The starting design is a nanobody (VHH) modelled against a DUF2007 domain-containing protein from Sphingomonadales. All structures and binding outcomes here come from computation, not experiment.

Target sequence: MPLVELSRYYDRFAADVARSRLEAEGIGAVLFDTEVWAGMGMLMPVRLMVLDEDADAARTLLETSA

Starting nanobody: QVQLQESGGGLVQAGGSLRLSCATSTHLSSIFIIAWFRQAPGKEREFVAVLVLKYGETDYANSVKNRFTISRDNAKNTVYLQMNSLKPEDTAVYYCAASNRPYVSRRPSYYDNWGQGTQVTVSS

Here is the predicted structure of the unmutated complex.
Amino acid sequence: MPLVELSRYYDRFAADVARSRLEAEGIGAVLFDTEVWAGMGMLMPVRLMVLDEDADAARTLLETSA
Amino acid sequence: QVQLQESGGGLVQAGGSLRLSCATSTHLSSIFIIAWFRQAPGKEREFVAVLVLKYGETDYANSVKNRFTISRDNAKNTVYLQMNSLKPEDTAVYYCAASNRPYVSRRPSYYDNWGQGTQVTVSS
Repeated sequence: MPLVELSRYYDRFAADVARSRLEAEGIGAVLFDTEVWAGMGMLMPVRLMVLDEDADAARTLLETSA
Repeated sequence: QVQLQESGGGLVQAGGSLRLSCATSTHLSSIFIIAWFRQAPGKEREFVAVLVLKYGETDYANSVKNRFTISRDNAKNTVYLQMNSLKPEDTAVYYCAASNRPYVSRRPSYYDNWGQGTQVTVSS
């Protein structure tokens, strides 16, 4: 099953909070900090990744806690 | 604390192939991420490929995409890097690295455990 991007965070603590919320509800999640702008030195967002099959449930869970 | 040992490096002509091995001291199920990095003389250690073991998800540096493939053999506690269509620019010491955090990074400083490296030399 491929991982899909659920959301992006420029705050790594916020990303880990979101990941932890999903894990607490049994939704596996992983953070991808793999974007780099060559020659810019800018910080790139962290991507919150979930299984494609879990994306709708994950999105609903994160939206209802906002 | 997982121990990692790379092997399979050597001298190869441009256009050739090599398969690198990263043997782990623990079962692969106990490791979240294995990544390959490389370091050419006078350059910083650079990301090559990553395998998220739990999900089978992979990612590659643009410079090696479609030429390199990362894979695993659970029975042998080994992760592989198949390197095809090798170029002189691929010449480097190749390192495997591991992390147990659910956080995938291309930055070497993120990884806790490293092998000693294996030399790959691609001659023209």

Residues are numbered sequentially along each chain, not by an antibody scheme. The binder's CDR3 runs beside a target strand, with P102 and V104 hydrogen bonding backbone to backbone with the target's L31, and V104 also with D33. CDR2 covers the target's L3, F32 and L51, while CDR1 touches its V30. Mutations are always in the binder, and each mutant is compared with the parent sequence, the best design so far.

## Mutant 1

Y55 in CDR2 rests against the target's L3 and L51. What does Y55→G do?

Result: The modelled interaction gets much weaker, with no reliable binding pose. Glycine probably leaves these hydrophobic leucines uncovered.

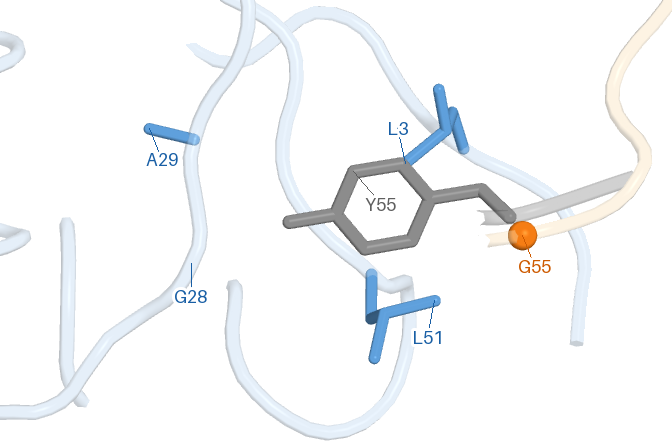
Y55→G overlaid on the parent pose near L3 and L51, with the old side chain gray, the new residue orange and target residues blue. These views use one predicted model apiece and draw its polar contacts as dashes; the description keeps to bonds found in a majority of the models.

## Mutant 2

S105 in CDR3 only grazes the target's D33. How does S105→E fare?

Result: It is predicted to destabilize the complex, and the binder's placement becomes uncertain. Repulsion between glutamate and D33 is a plausible cause.

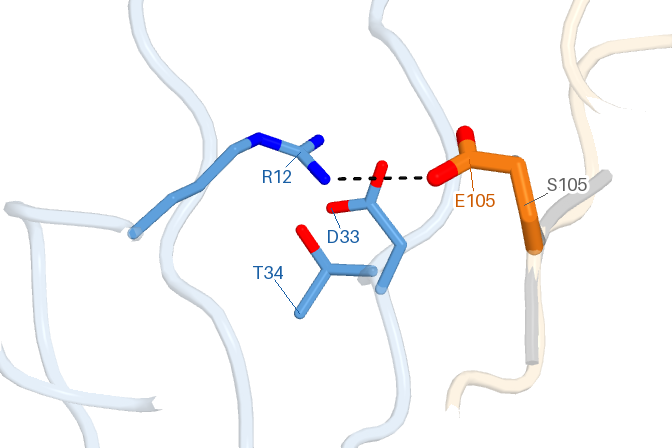
S105→E with target R12, D33 and T34.

## Mutant 3

P102 lies against the target's R19 and pairs with its L31 backbone. What follows from P102→W?

Result: The modelled interaction gets weaker. Tryptophan keeps those contacts and adds target V30, but the binder's R106 stops packing against T34. The bulky ring may shift CDR3.

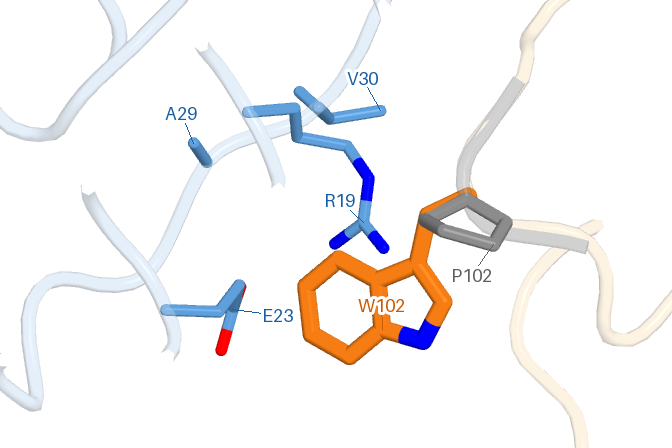
P102→W with target R19 and V30.

## Mutant 4

Y55 covers the target's L3 and L51, and P102 meets its R19 and L31. What happens with Y55→T and P102→I?

Result: The pair is predicted to be severely damaging, leaving no dependable pose. Losing the tyrosine ring could be enough, though the mutations' effects cannot be separated.

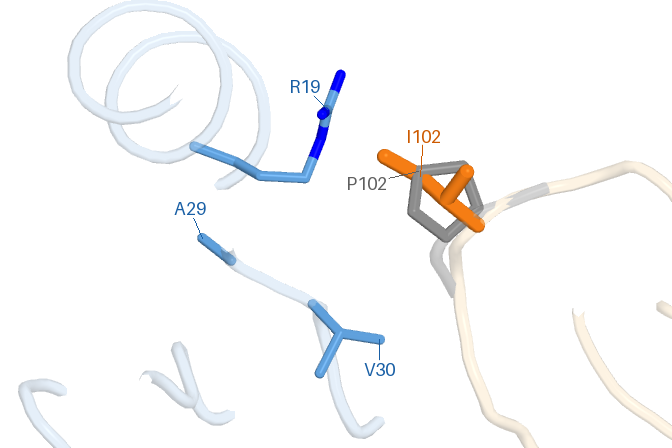
P102→I overlaid on the parent pose near target R19 and V30.

## Mutant 5

How does Y55→R affect the contact with the target's L3 and L51?

Result: It is predicted to destabilize the complex greatly, and no clear pose emerges. Arginine is long, but its charged tip likely suits the leucines poorly.

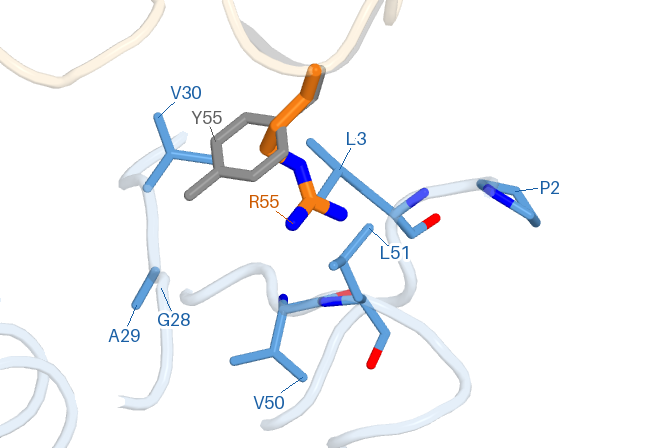
Y55→R overlaid on the parent pose near target L3 and L51.

## Mutant 6

Y103 hydrogen bonds to the target's R12 and D33 and packs against L31 and D33. R107 forms a salt bridge with D33 but sits near the like-charged R12. What do Y103→Q and R107→P do?

Result: The modelled interaction weakens. Glutamine keeps R12 and L31, proline makes no lasting contact, and the binder's E57 loses its hydrogen bond to L3. Both mutated positions let go of D33, which may explain the decline.

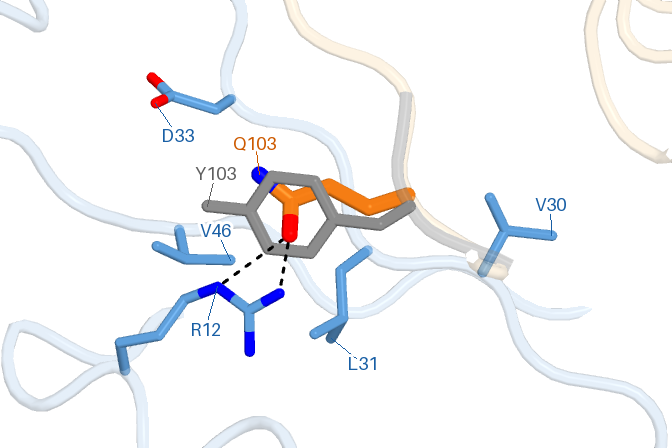
Y103→Q with target R12, L31 and D33.

## Mutant 7

Y55 covers the target's leucines, D59 brushes its T34, and V104 pairs with its strand while touching F32. How do Y55→E, D59→Y and V104→I fare?

Result: The combination is predicted to be highly damaging, with no settled pose. A charge against the leucines is one suspect among the changes.

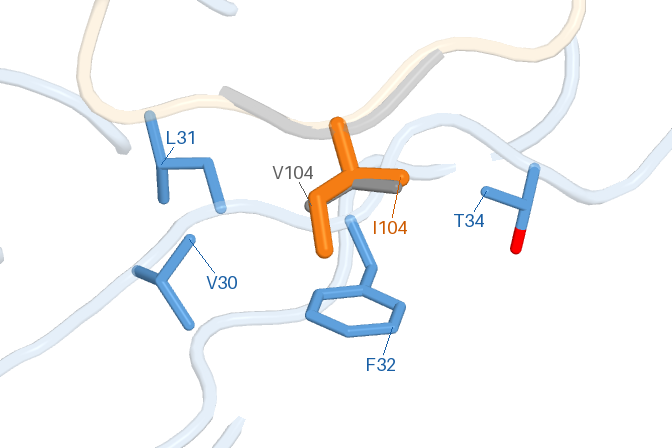
V104→I overlaid on the parent pose near target L31 and F32.

## Mutant 8

Y55 contacts the target's L3 and L51, Y103 its R12, L31 and D33, and V104 its L31, F32 and D33. What comes of Y55→W, Y103→L and V104→E?

Result: The modelled interaction gets far weaker, and the pose is unresolved. Tryptophan cannot be judged alone, since leucine removes a hydrogen-bonding group and glutamate puts charge beside hydrophobic F32.

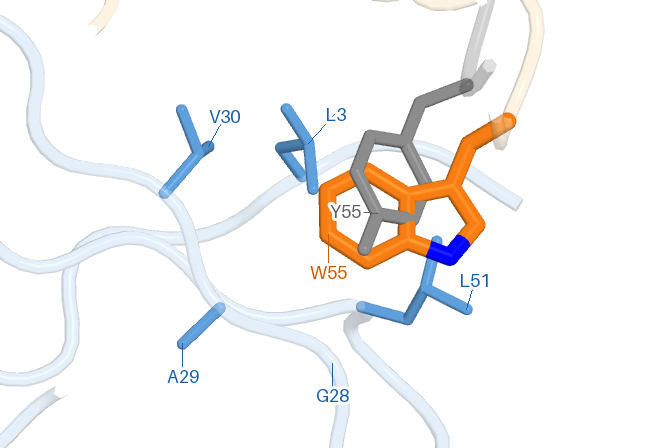
Y55→W with target L3 and L51.

## Mutant 9

P102 meets the target's R19 and L31, R106 touches and hydrogen bonds to its T34, and R107 pairs with its D33. What do P102→D, R106→Y and R107→Y do?

Result: They are predicted to destabilize the complex. Without a trustworthy pose, the contacts cannot explain why.

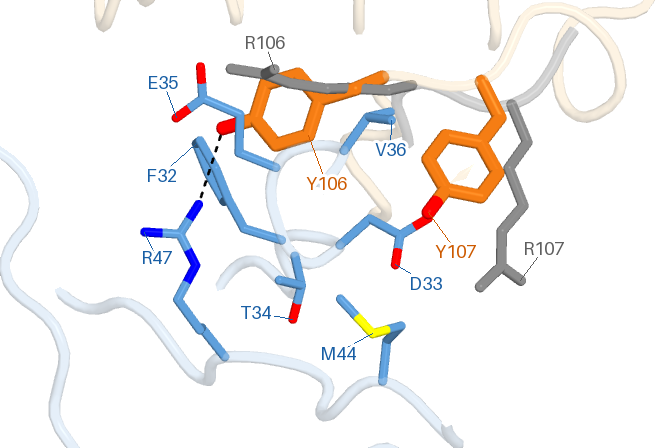
R106→Y and R107→Y with target D33, T34, E35 and V36.

## Mutant 10

E57 packs against the target's L3 and F32 and hydrogen bonds to the L3 backbone, while P102 meets R19 and L31. How do E57→Y and P102→W fare?

Result: The pair is predicted to be damaging. Y57 keeps the packing but loses the hydrogen bond, and W102 retains proline's contacts. The binder's Y55 gains G28 and A29, and R107 gains V36, yet this apparently does not compensate.

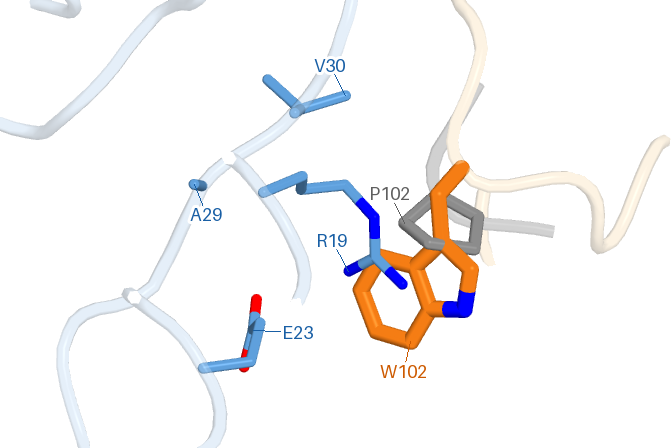
P102→W with target R19 and V30.

## Mutant 11

P102 contacts the target's R19 and L31, R106 its T34, and R107 its D33, close to R12. What happens with P102→R, R106→Y and R107→Y?

Result: The modelled interaction gets stronger, and this becomes the parent sequence. R102 keeps proline's contacts, Y106 spreads over D33, T34 and E35, and Y107 skims D33 and V36. The binder's D59 gains a salt bridge to target R47, and S105 a hydrogen bond to D33.

Mutant 9 differs only at 102, so arginine is favored over aspartate there, for reasons the contacts leave open. Removing R107 may also ease repulsion from R12.

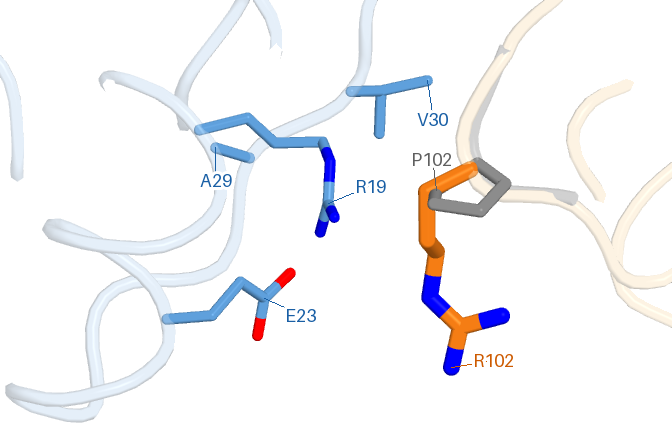
P102→R with target R19 and E23.

## Mutant 12

Y106 now lies across the target's D33, T34 and E35, while P108 has no consistent target contact. What do Y106→K and P108→S do?

Result: They are predicted to stabilize the complex, and both are carried forward. K106 touches T34 and hydrogen bonds to D33 through its own backbone, while S108 stays off the target. The binder's F47 and D59 engage T34, and Y103 trades its R12 hydrogen bond for packing. Lysine may suit the acidic surroundings, or serine may relax the loop.

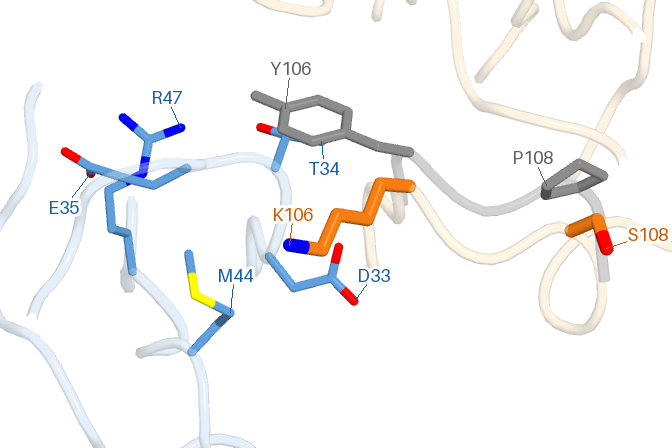
Y106→K and P108→S with target D33, T34 and E35.

## Mutant 13

In this parent, E57 packs against the target's L3 and F32 without a hydrogen bond. How does E57→N fare?

Result: The mutation is predicted to be advantageous and joins the parent sequence. Asparagine keeps the packing, adds P2 and restores the bond to the L3 backbone. The binder's D59 packs against T34 and Y107 against M44, while Y55 loses a V30 contact. A short, neutral amide probably fits this largely nonpolar spot better than a carboxylate.

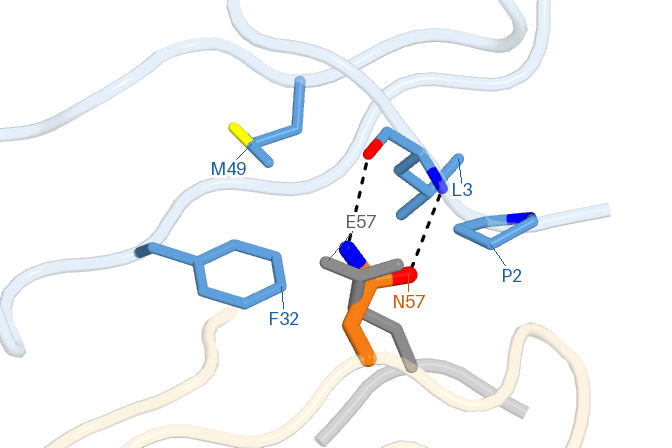
E57→N with target P2, L3 and F32.

## Mutant 14

V50 lightly touches the target's T34, R102 pairs with its L31, and V104 pairs with L31 and D33 while touching F32. What follows from V50→L, R102→V and V104→L?

Result: The modelled interaction gets much weaker, with no convincing pose. Larger leucines might crowd the strand pairing, but no mutation is tested alone.

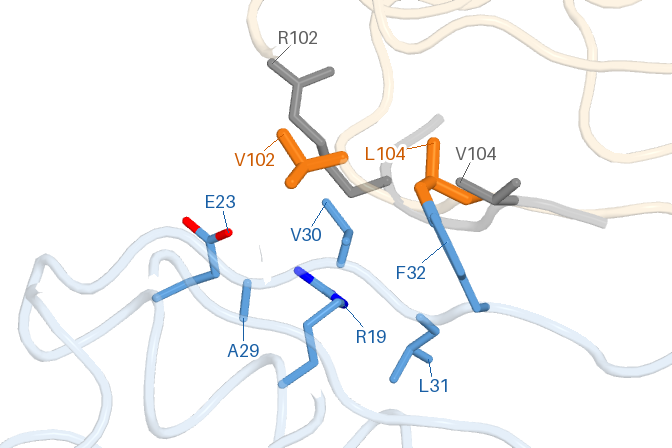
V104→L and R102→V with target R19, L31 and F32.

## Mutant 15

Y55 covers the target's L3 and L51, Y103 its R12, L31 and D33, and Y107 its D33 and M44. What do Y55→H, Y103→Q and Y107→R do?

Result: They are predicted to destabilize the complex sharply, leaving its arrangement uncertain. Replacing the tyrosines with more polar residues probably costs packing across the interface.

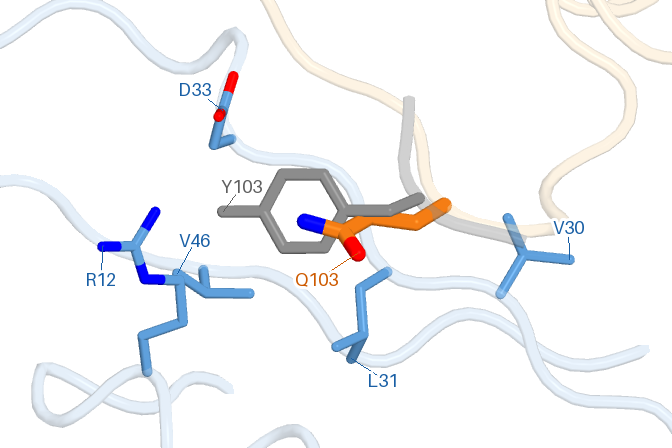
Y103→Q overlaid on the parent pose near target R12, L31 and D33.

## Mutant 16

V52 touches the target's F32, Y103 spans its R12, L31 and D33, and K106's backbone bonds to D33. How do V52→I, Y103→S and K106→Y fare?

Result: The set is predicted to be very damaging, and no reliable pose remains. An earlier parent accommodated Y106, so suspicion falls more on the small serine or on crowding by isoleucine.

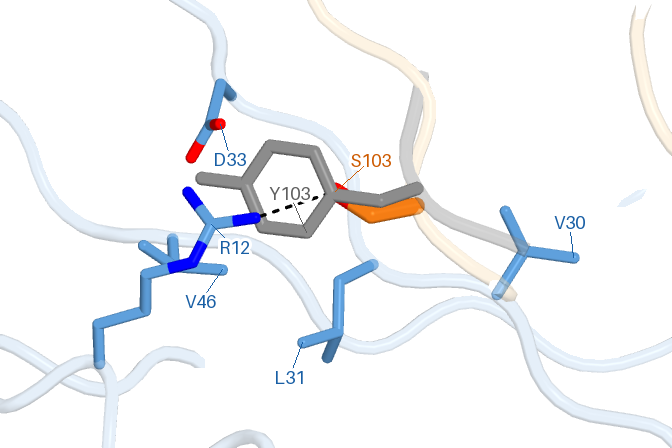
Y103→S with target R12, L31 and D33.

## What the predictions favor

Mutant 13 is the best design, carrying E57→N, P102→R, R106→K, R107→Y and P108→S. Its predicted interaction is far stronger than the starting design's, and its modelled interface is confident.

Final nanobody: QVQLQESGGGLVQAGGSLRLSCATSTHLSSIFIIAWFRQAPGKEREFVAVLVLKYGNTDYANSVKNRFTISRDNAKNTVYLQMNSLKPEDTAVYYCAASNRRYVSKYSSYYDNWGQGTQVTVSS

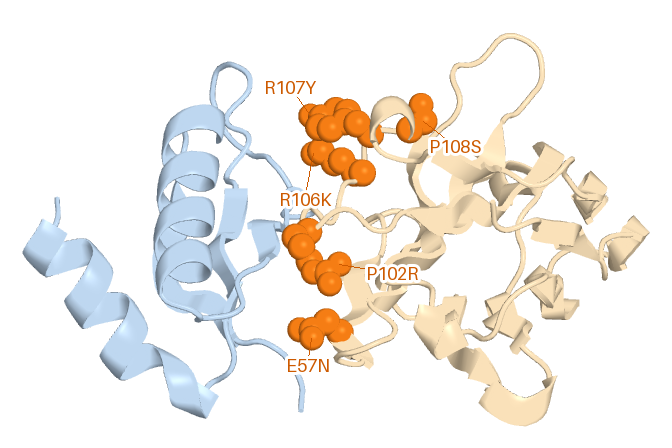
The final complex, with the target pale blue, the binder pale orange and side chains that differ from the start as orange spheres.

The predictions favor a CDR3 that pairs with the target's L31 and D33 backbone through binder positions 102 and 104, with arginine at 102 and valine retained at 104. Around target D33 they favor tyrosines at 103 and 107, a small hydrogen-bonding serine at 105 and lysine at 106, the last tested only alongside S108. In CDR2 they favor tyrosine at 55 over the target's leucines, valine at 52 against F32, asparagine at 57 for the L3 backbone, and aspartate at 59 for T34 and R47.

They argue against glycine or arginine at 55, tryptophan or aspartate at 102, and glutamate at 105. Every mutant replacing Y55, Y103 or V104 also scores worse, although for Y103 and V104 other mutations always share the blame.